# Nanobody variants against a bacterial DUF86 domain-containing protein

The target was a bacterial DUF86 domain-containing protein: MAIDNITRLHHMIDAAKEAIAFANGKCREDLESDRLLLLALVKDLEIIGEAASKLTPEIRACYPQLPWIDIITMRNRLVHEYFGIDESIVWDTVTKDLHPLIEELEIILQHETVNAN

The starting nanobody, numbered sequentially along its chain, was: QVQLQESGGGLVQPGSSLRLSCAASGFDFEDFAMAWVRQAPGKGPEWVSSIYGRSDKTWYATSVKGRFSISRDNPSKTLYLQMNSLRPEDSAVYYCARGISFAGAMVLGYRGQGTQVTVSS

Folding the sequences together gives this model.
């Protein structure tokens, strides 16, 4: 219910922060040579998508400023059946998209926590 | 809270130039993509131009490419649109908007009240 939404918002924020921390001090080319880093980043992005998919449709409708559908379906853009992991999309998502996402998710979390009390 | 305030519109003659500004507050401006959208009377909104927050990549609608230039000043949290060689077809209310992207997709949220640009002789 509403408590589950708060937990899932926390999961999204935590995974996003972890991905940023793993990428700190790295460059795009490290995804080609460091398989462990690549898989760790992909796993964190998958956690974000999975947690978003389990939010209620009502909370997603309340915050249309986020690209919920694209977040939920991102695995289809990260992993290709014939080409494997798209390292450029992984890199761009972690280095360009996660900071503004976290900022907005923290605002949403604060609003939902106040309303739940 | 996110606030966007457009300014710099006015009434000008065809061929003139205008520079629009958008003052932003309530978010870490440099992290977000920004865009200009315009809406003429009786028409739907039309995307004009976008700029990334942490790179110099810019995009333009074909109707304005070569005439308009988007820029931003991250320290002052201000977005700009330089409009040159203005035509009557450019008459519209111009809005700035904040973008959030994920994995190659972007949604434009939050926009200001807009600034009117009127191009007539």
């Amino acid at each position: 219910m509403a408590i589950d939404n708060i937990t899932r918002l926390h999961h999204m924020i935590d995974a996003a922060k972890e991905a940023i921390a793993f990428a700190n001090g790295k460059c795009r080319e490290d995804l080609e040579s460091d398989r462990l880093l690549l898989l760790a980043l992909v796993k964190d992005l998958e956690i974000i998508g999975e947690a978003a998919s389990k939010l209620t449709p009502e909370i997603r409708a309340c915050y249309p400023q986020l690209p919920w559908i694209d977040i939920i379906t991102m695995r289809n853009r990260l992993v290709h059946e014939y080409f494997g992991i798209d390292e450029s999309i992984v890199w761009d998502t972690v280095t360009k998209d996660l900071h503004p996402l976290i900022e907005e998710l923290e605002i949403i979390l604060q609003h939902e926590t106040v309303n739940a009390n | 809270q996110v606030q966007l305030q457009e300014s710099g519109g006015g009434l000008v003659q065809p061929g003139s130039s205008l520079r629009l500004s958008c003052a932003a507050s309530g978010f870490d401006f440099e992290d977000f993509a920004m865009a200009w959208v315009r809406q003429a009377p009786g028409k739907g909104p039309e995307w004009v131009s976008s700029i990334y927050g942490r790179s110099d990549k810019t995009w333009y609608a074909t109707s304005v490419k070569g005439r308009f230039s988007i820029s931003r000043d991250n320290p002052s949290k201000t977005l700009y649109l330089q409009m040159n060689s203005l035509r009557p077809e450019d008459s519209a209310v111009y809005y700035c908007a904040r973008g959030i992207s994920f994995a190659g997709a972007m949604v434009l949220g939050y926009r200001g009240q807009g600034t009117q640009v009127t191009v007539s002789s």

Every structure and binding effect described here was predicted by computation rather than measured.

## Trial 1: Ile100Asn

With Ile100Asn, predicted binding deteriorated sharply relative to the starting design. In CDR3, Ile100 had rested against the target's Leu66, Pro67 and Glu104, whereas the asparagine variant could not be placed reliably. A polar amide was probably a poor match for that largely nonpolar patch.

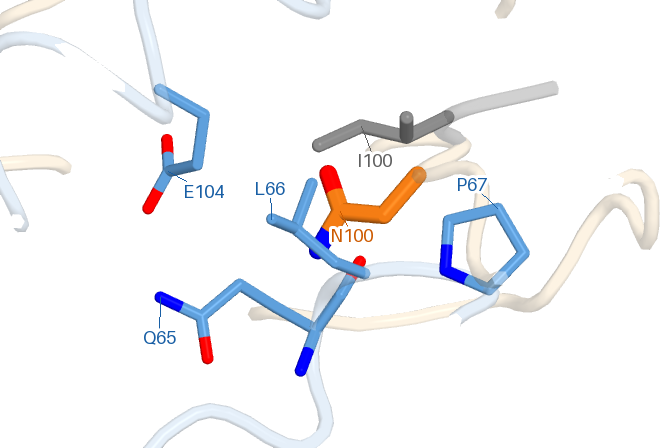
Ile100Asn is overlaid on the earlier pose, with the old side chain gray, the new one orange, and target Gln65, Leu66, Pro67 and Glu104 blue. Each close-up shows one of several predicted models, with close polar atoms joined by dashes; some don't hold up in repeat predictions, and the text doesn't count them.

## Trial 2: Phe102Ser

Phe102Ser, placed in the running best, shifted predicted binding very unfavorably. Phe102 of CDR3 had sat among the target's Ile48, Ile71, Met74, Thr93, Leu98 and Leu101. No convincing complex emerged with serine, which presumably left this hydrophobic pocket between helices unfilled.

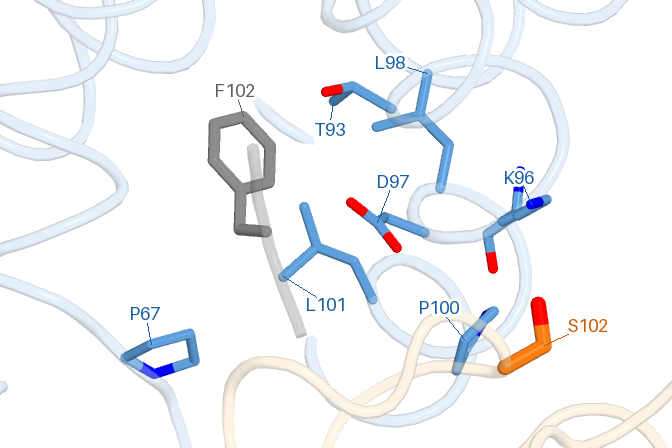
Phe102Ser is superimposed on the earlier pose near target Thr93, Leu98 and Leu101.

## Trial 3: Ala103Leu

Ala103Leu rendered the nanobody a less potent binder in the prediction. The backbone of Ala103, in CDR3, had hydrogen-bonded to the target's Arg77, Thr93 and Asp97. With leucine the docking became uncertain, suggesting little room for bulk where the main chain approached so closely.

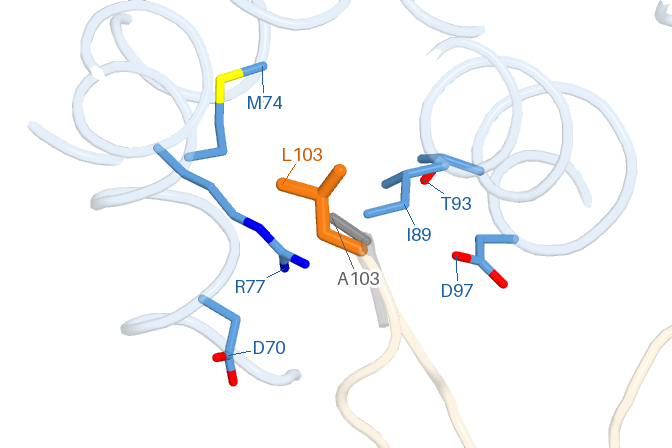
Ala103Leu is shown with target Met74, Arg77, Thr93 and Asp97.

## Trial 4: Tyr52Thr

For Tyr52Thr, computed binding fell far below that of the running best. Tyr52 in CDR2 had only grazed the target's Lys96, yet the threonine variant had no well-defined binding mode. So marginal a contact did not explain the loss.

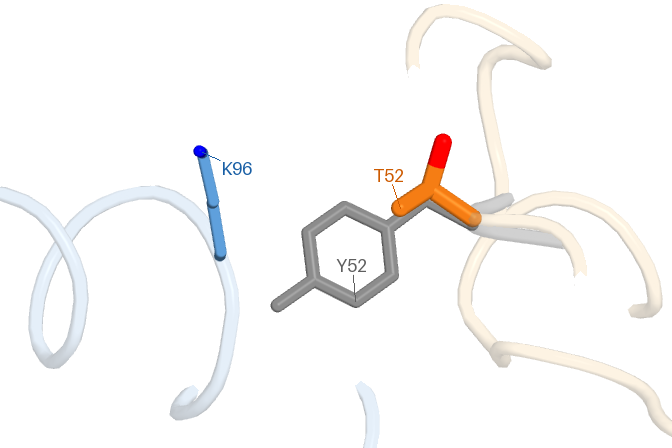
Tyr52Thr is laid onto the earlier pose beside target Lys96.

## Trial 5: Asp31Ile

Introducing Asp31Ile shifted predicted binding favorably. Asp31 in CDR1 had held its negative charge near the target's Glu103, whereas isoleucine lay against the target's His99 and Pro100. Relief of repulsion and added packing could both have contributed. This variant became the running best.

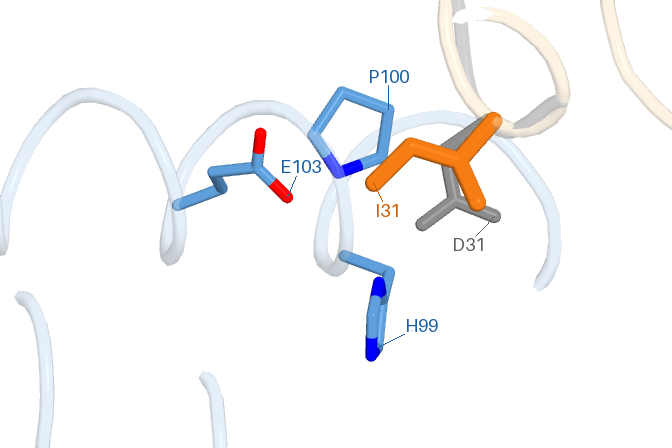
Asp31Ile is shown with target His99, Pro100 and Glu103.

## Trial 6: Phe102Arg

Phe102Arg made the binder far less potent in the prediction. The phenyl ring had occupied its hydrophobic pocket, whose lining now included target Leu45, but arginine gave no dependable pose. Taken with the serine result, this suggested that bulk alone was insufficient and that burying a charge was costly.

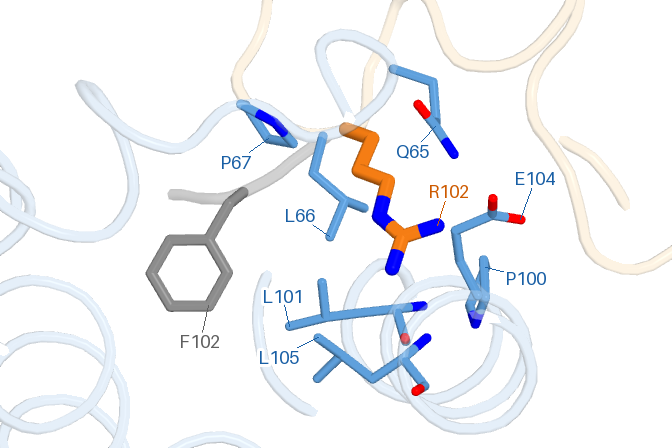
Phe102Arg is overlaid on the earlier pose near target Leu66, Pro67, Leu101 and Glu104.

## Trial 7: Ile31Phe, Phe102Tyr and Ala105Gly

With Ile31Phe, Phe102Tyr and Ala105Gly together, modelled binding improved on the running best. Phe31 kept the contact with target His99 but lost Pro100. Tyr102 retained the target's Ile71, Met74, Thr93 and Leu101, gave up Leu45, Ile48 and Leu98, and reached Asp70. In CDR3, Gly105 only brushed that aspartate, against which alanine had packed.

Elsewhere, the binder's Asp28 gained packing against target Glu103, and its Ala103 met target Met74 while losing backbone hydrogen bonds to Arg77 and Thr93. No single replacement could be credited, and all three were carried forward.

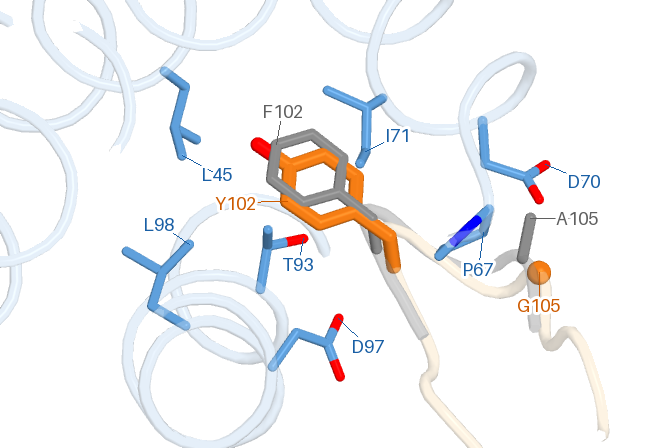
Phe102Tyr and Ala105Gly are shown with target Pro67, Asp70, Ile71 and Thr93.

## Trial 8: Val107His

Val107His, placed in the running best, moved predicted binding strongly in the unfavorable direction. Val107 in CDR3 had covered the target's Gln65, Leu66 and Pro67. Histidine kept only Gln65 and added a hydrogen bond to the backbone of target Pro64. Neither that bond nor extra packing by the binder's Phe31, Ile100 and Tyr102 seemed to repay the lost nonpolar fit against this loop.

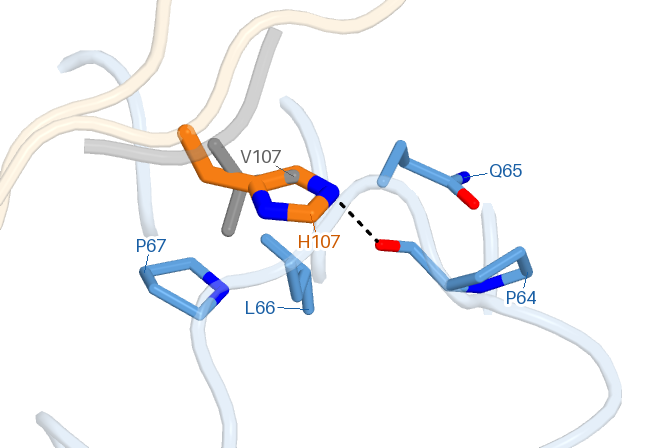
Val107His is shown with target Pro64, Gln65, Leu66 and Pro67.

## Trial 9: Phe31Asp, Arg98Tyr and Tyr102Arg

Phe31Asp, Arg98Tyr and Tyr102Arg together greatly reduced the binder's expected potency. Phe31 had touched target His99, Arg98 in CDR3 had formed a salt bridge with target Glu104, and Tyr102 had filled the pocket. The variant could not be docked with confidence. Each replacement plausibly removed something useful, but their effects were inseparable here.

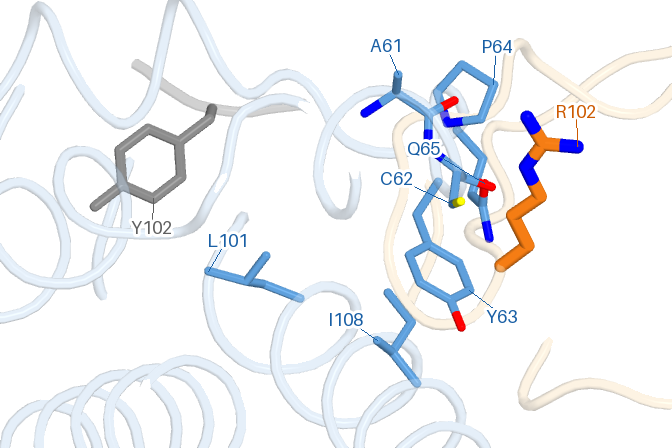
Tyr102Arg is superimposed on the earlier pose near target Tyr63, Pro64, Gln65 and Leu101.

## Trial 10: Tyr52Trp

For Tyr52Trp, predicted binding deteriorated relative to the running best. Neither ring made a consistent contact with the target, and the binder's Tyr110 gained packing against target Glu104. The contacts left the decline unexplained.

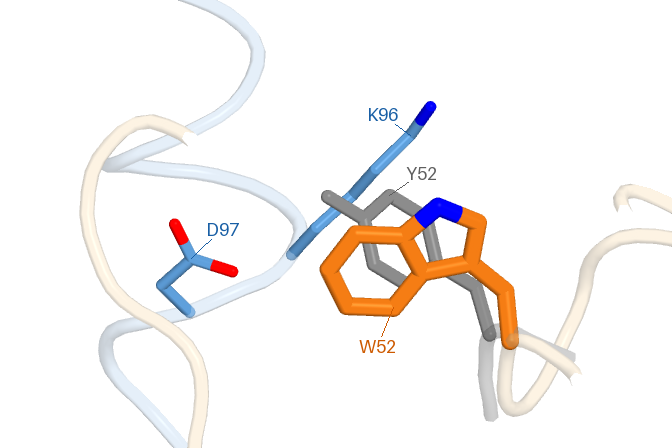
Tyr52Trp is shown with target Lys96 and Asp97.

## Trial 11: Phe31Tyr, Ile100Gln and Tyr102Phe

Putting Phe31Tyr, Ile100Gln and Tyr102Phe into the running best shifted computed binding unfavorably. Tyr31 touched target Pro100 as well as His99. Gln100 kept the target's Leu66 and Pro67 but exchanged Glu104 for Pro100, hydrogen-bonding to its backbone. Phe102 regained target Ile48 and Leu98 and lost Asp70.

The binder's Ala103 also recovered its bond to target Arg77, and Tyr110 met target Glu104. Burying an amide at binder position 100 may have outweighed these gains, although the trial did not isolate it.

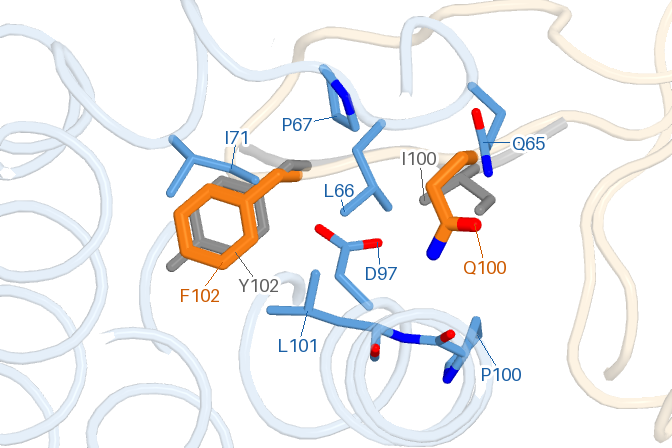
Tyr102Phe and Ile100Gln are shown with target Leu66, Pro67, Ile71, Pro100 and Leu101.

## Trial 12: Tyr52Phe, Val107Ile and Tyr110Arg

Tyr52Phe, Val107Ile and Tyr110Arg rendered the modelled binder much less potent. Position 52 still lacked a stable contact, while Ile107 held target Gln65 and Pro67 but lost Leu66. Tyr110 in CDR3 had skimmed the target's Gln65 and Glu104, and arginine found no lasting partner. The binder's Phe31 gained target Pro100. These modest changes did not readily account for so large a decline.

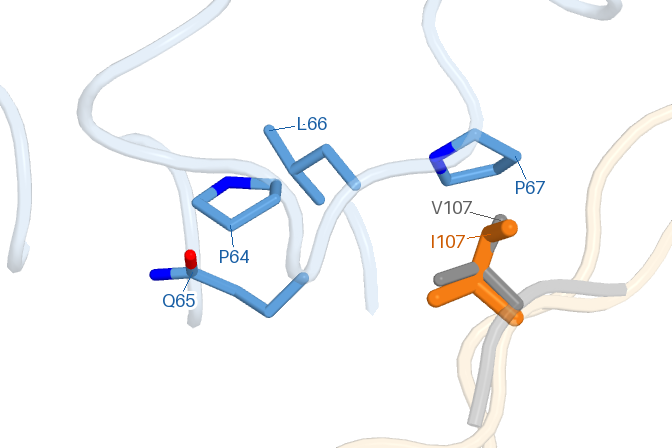
Val107Ile is shown with target Pro64, Gln65, Leu66 and Pro67.

## Trial 13: Asp28Thr

With Asp28Thr, predicted binding improved relative to the running best. Asp28 in CDR1 had made a backbone hydrogen bond to target Glu103 and packed against it, bringing two carboxylates close together. Threonine kept the backbone bond and added one from its side chain, while the binder's Phe31 picked up target Pro100. Exchanging a repulsive charge for a hydroxyl donor probably explained the gain, and Thr28 was carried forward.

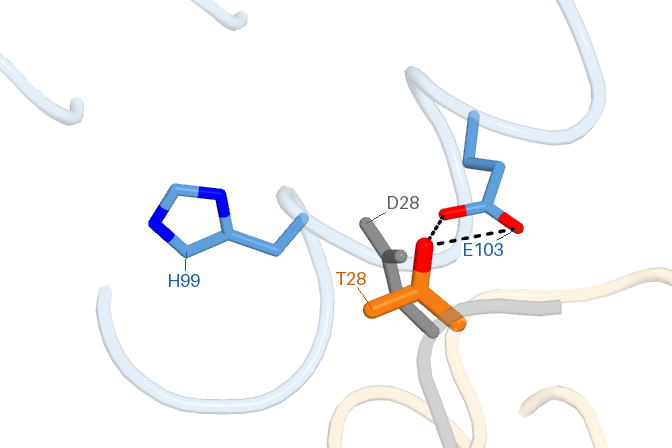
Asp28Thr is shown with target His99 and Glu103.

## Trial 14: Thr28Val

Thr28Val, placed in the new running best, shifted expected binding very unfavorably. Valine preserved the backbone bond to target Glu103 and lay against that residue, but lost the side-chain hydrogen bond. Because valine and threonine are nearly the same shape, the comparison pointed to the hydroxyl as the useful feature.

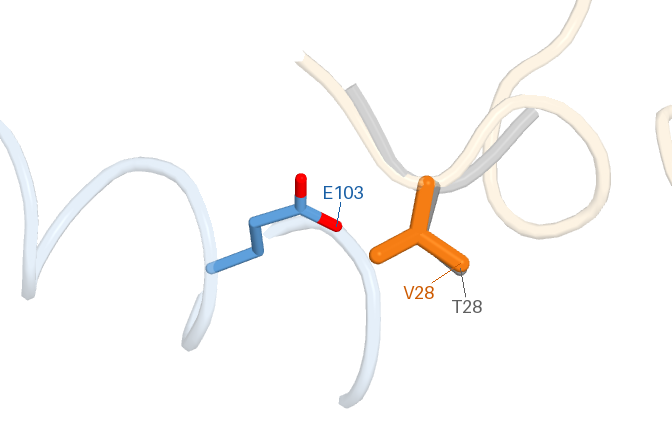
Thr28Val is shown with target Glu103.

## Trial 15: Ser101Asp

Ser101Asp made the nanobody a far weaker binder in the prediction. Ser101 in CDR3 had hydrogen-bonded to target Asp97, and the aspartate variant settled into no reliable orientation. It probably set one negative charge against another where a donor had been.

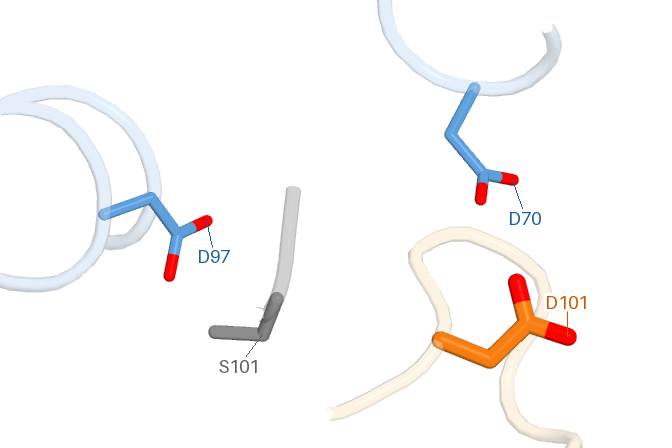
Ser101Asp is laid onto the earlier pose near target Asp70 and Asp97.

## Trial 16: Arg98His

For Arg98His, computed binding deteriorated greatly against the running best. Arginine had paired with target Glu104, while histidine left the complex poorly defined. Being shorter and mostly neutral, it was unlikely to sustain the salt bridge.

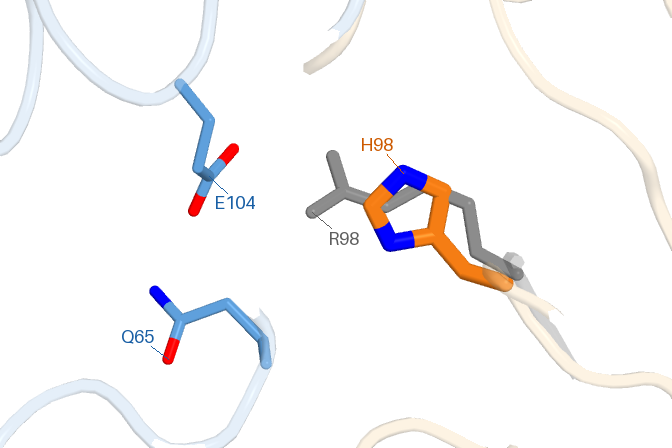
Arg98His is overlaid on the earlier pose near target Gln65 and Glu104.

## Trial 17: Ala103Thr

Introducing Ala103Thr caused a large unfavorable shift in predicted binding. Alanine had nestled against target Met74 with its backbone bonded to Asp97, but threonine yielded no trustworthy placement. As with leucine, crowding seemed the likeliest cause.

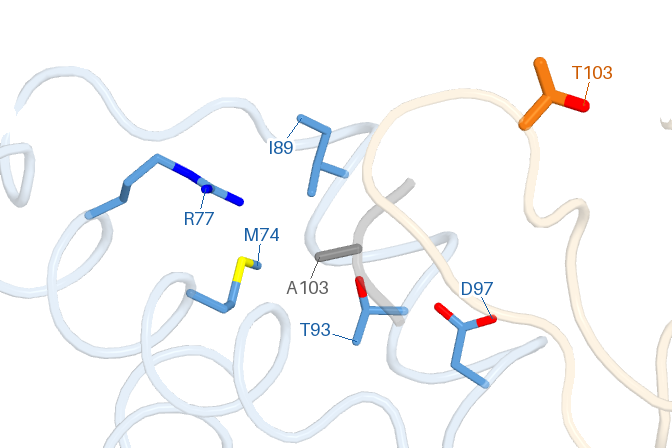
Ala103Thr is superimposed on the earlier pose near target Met74, Arg77, Thr93 and Asp97.

## Trial 18: Phe31Tyr, Ser101Glu and Tyr102Phe

Phe31Tyr, Ser101Glu and Tyr102Phe rendered the binder far less potent in the model. Tyr31 kept target His99 and Pro100, while Glu101 replaced the hydrogen bond to target Asp97 with a nearby like charge. Phe102 stayed in the pocket but lost target Pro67 and Asp70. The binder's Ala103 gained a backbone bond to target Arg77 and lost Met74. Repulsion at binder position 101 would agree with Ser101Asp, though the other replacements may have contributed.

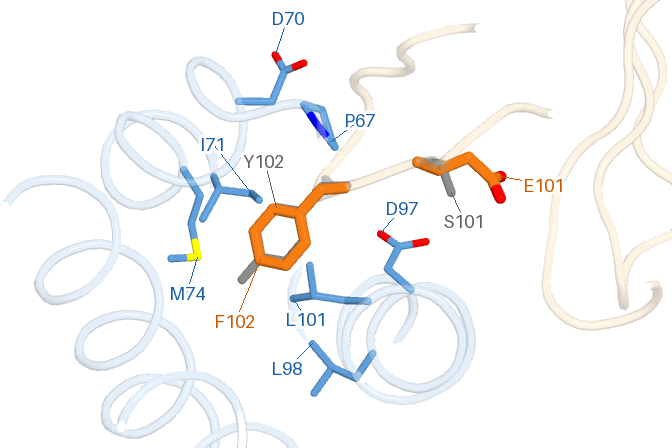
Tyr102Phe and Ser101Glu are shown with target Ile71, Met74, Asp97 and Leu101.

## The overall best and what the target wants

The overall best came from trial 13 and carried Asp28Thr, Asp31Phe, Phe102Tyr and Ala105Gly relative to the start. Its predicted binding was far better than the starting design's, with moderate confidence in the modelled interface.

Its sequence was: QVQLQESGGGLVQPGSSLRLSCAASGFTFEFFAMAWVRQAPGKGPEWVSSIYGRSDKTWYATSVKGRFSISRDNPSKTLYLQMNSLRPEDSAVYYCARGISYAGGMVLGYRGQGTQVTVSS

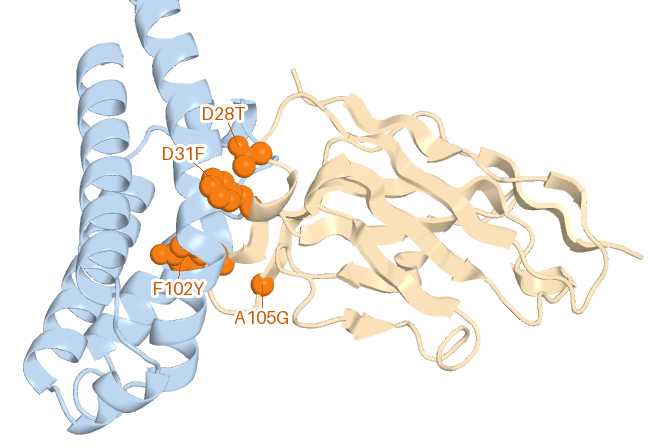
The whole final complex is shown with the target pale blue, the binder pale orange, and side chains that differ from the start as orange spheres.

The predictions favored an interface built around CDR3. An aromatic ring at binder position 102, phenylalanine or tyrosine, occupied the pocket lined by target Ile71, Met74, Thr93 and Leu101. The binder's aliphatic Ile100 and Val107 covered the target loop around Leu66 and Pro67, and its small Ala103 appeared to let the backbone approach target Asp97.

Around that core, the target's acidic residues were best met by donors or a positive charge: binder Ser101 for Asp97, Arg98 for Glu104, and Thr28 for Glu103. A hydrophobic residue at binder position 31 suited target His99 and Pro100. In the final model, the binder's Phe32 also lay against target Pro100 and Glu103, Tyr110 hydrogen-bonded to target Gln65, and Asp56 and Tyr52 engaged target Lys96. Tyrosine was the preferred residue at binder position 52, for reasons that remained unclear.

On the binder, the predictions argued against acidic side chains at 28, 31 and 101, polar amides at 100, serine or arginine at 102, added bulk at 103, and histidine at 98 or 107. They favored keeping the nonpolar core intact and matching the surrounding carboxylates with complementary groups.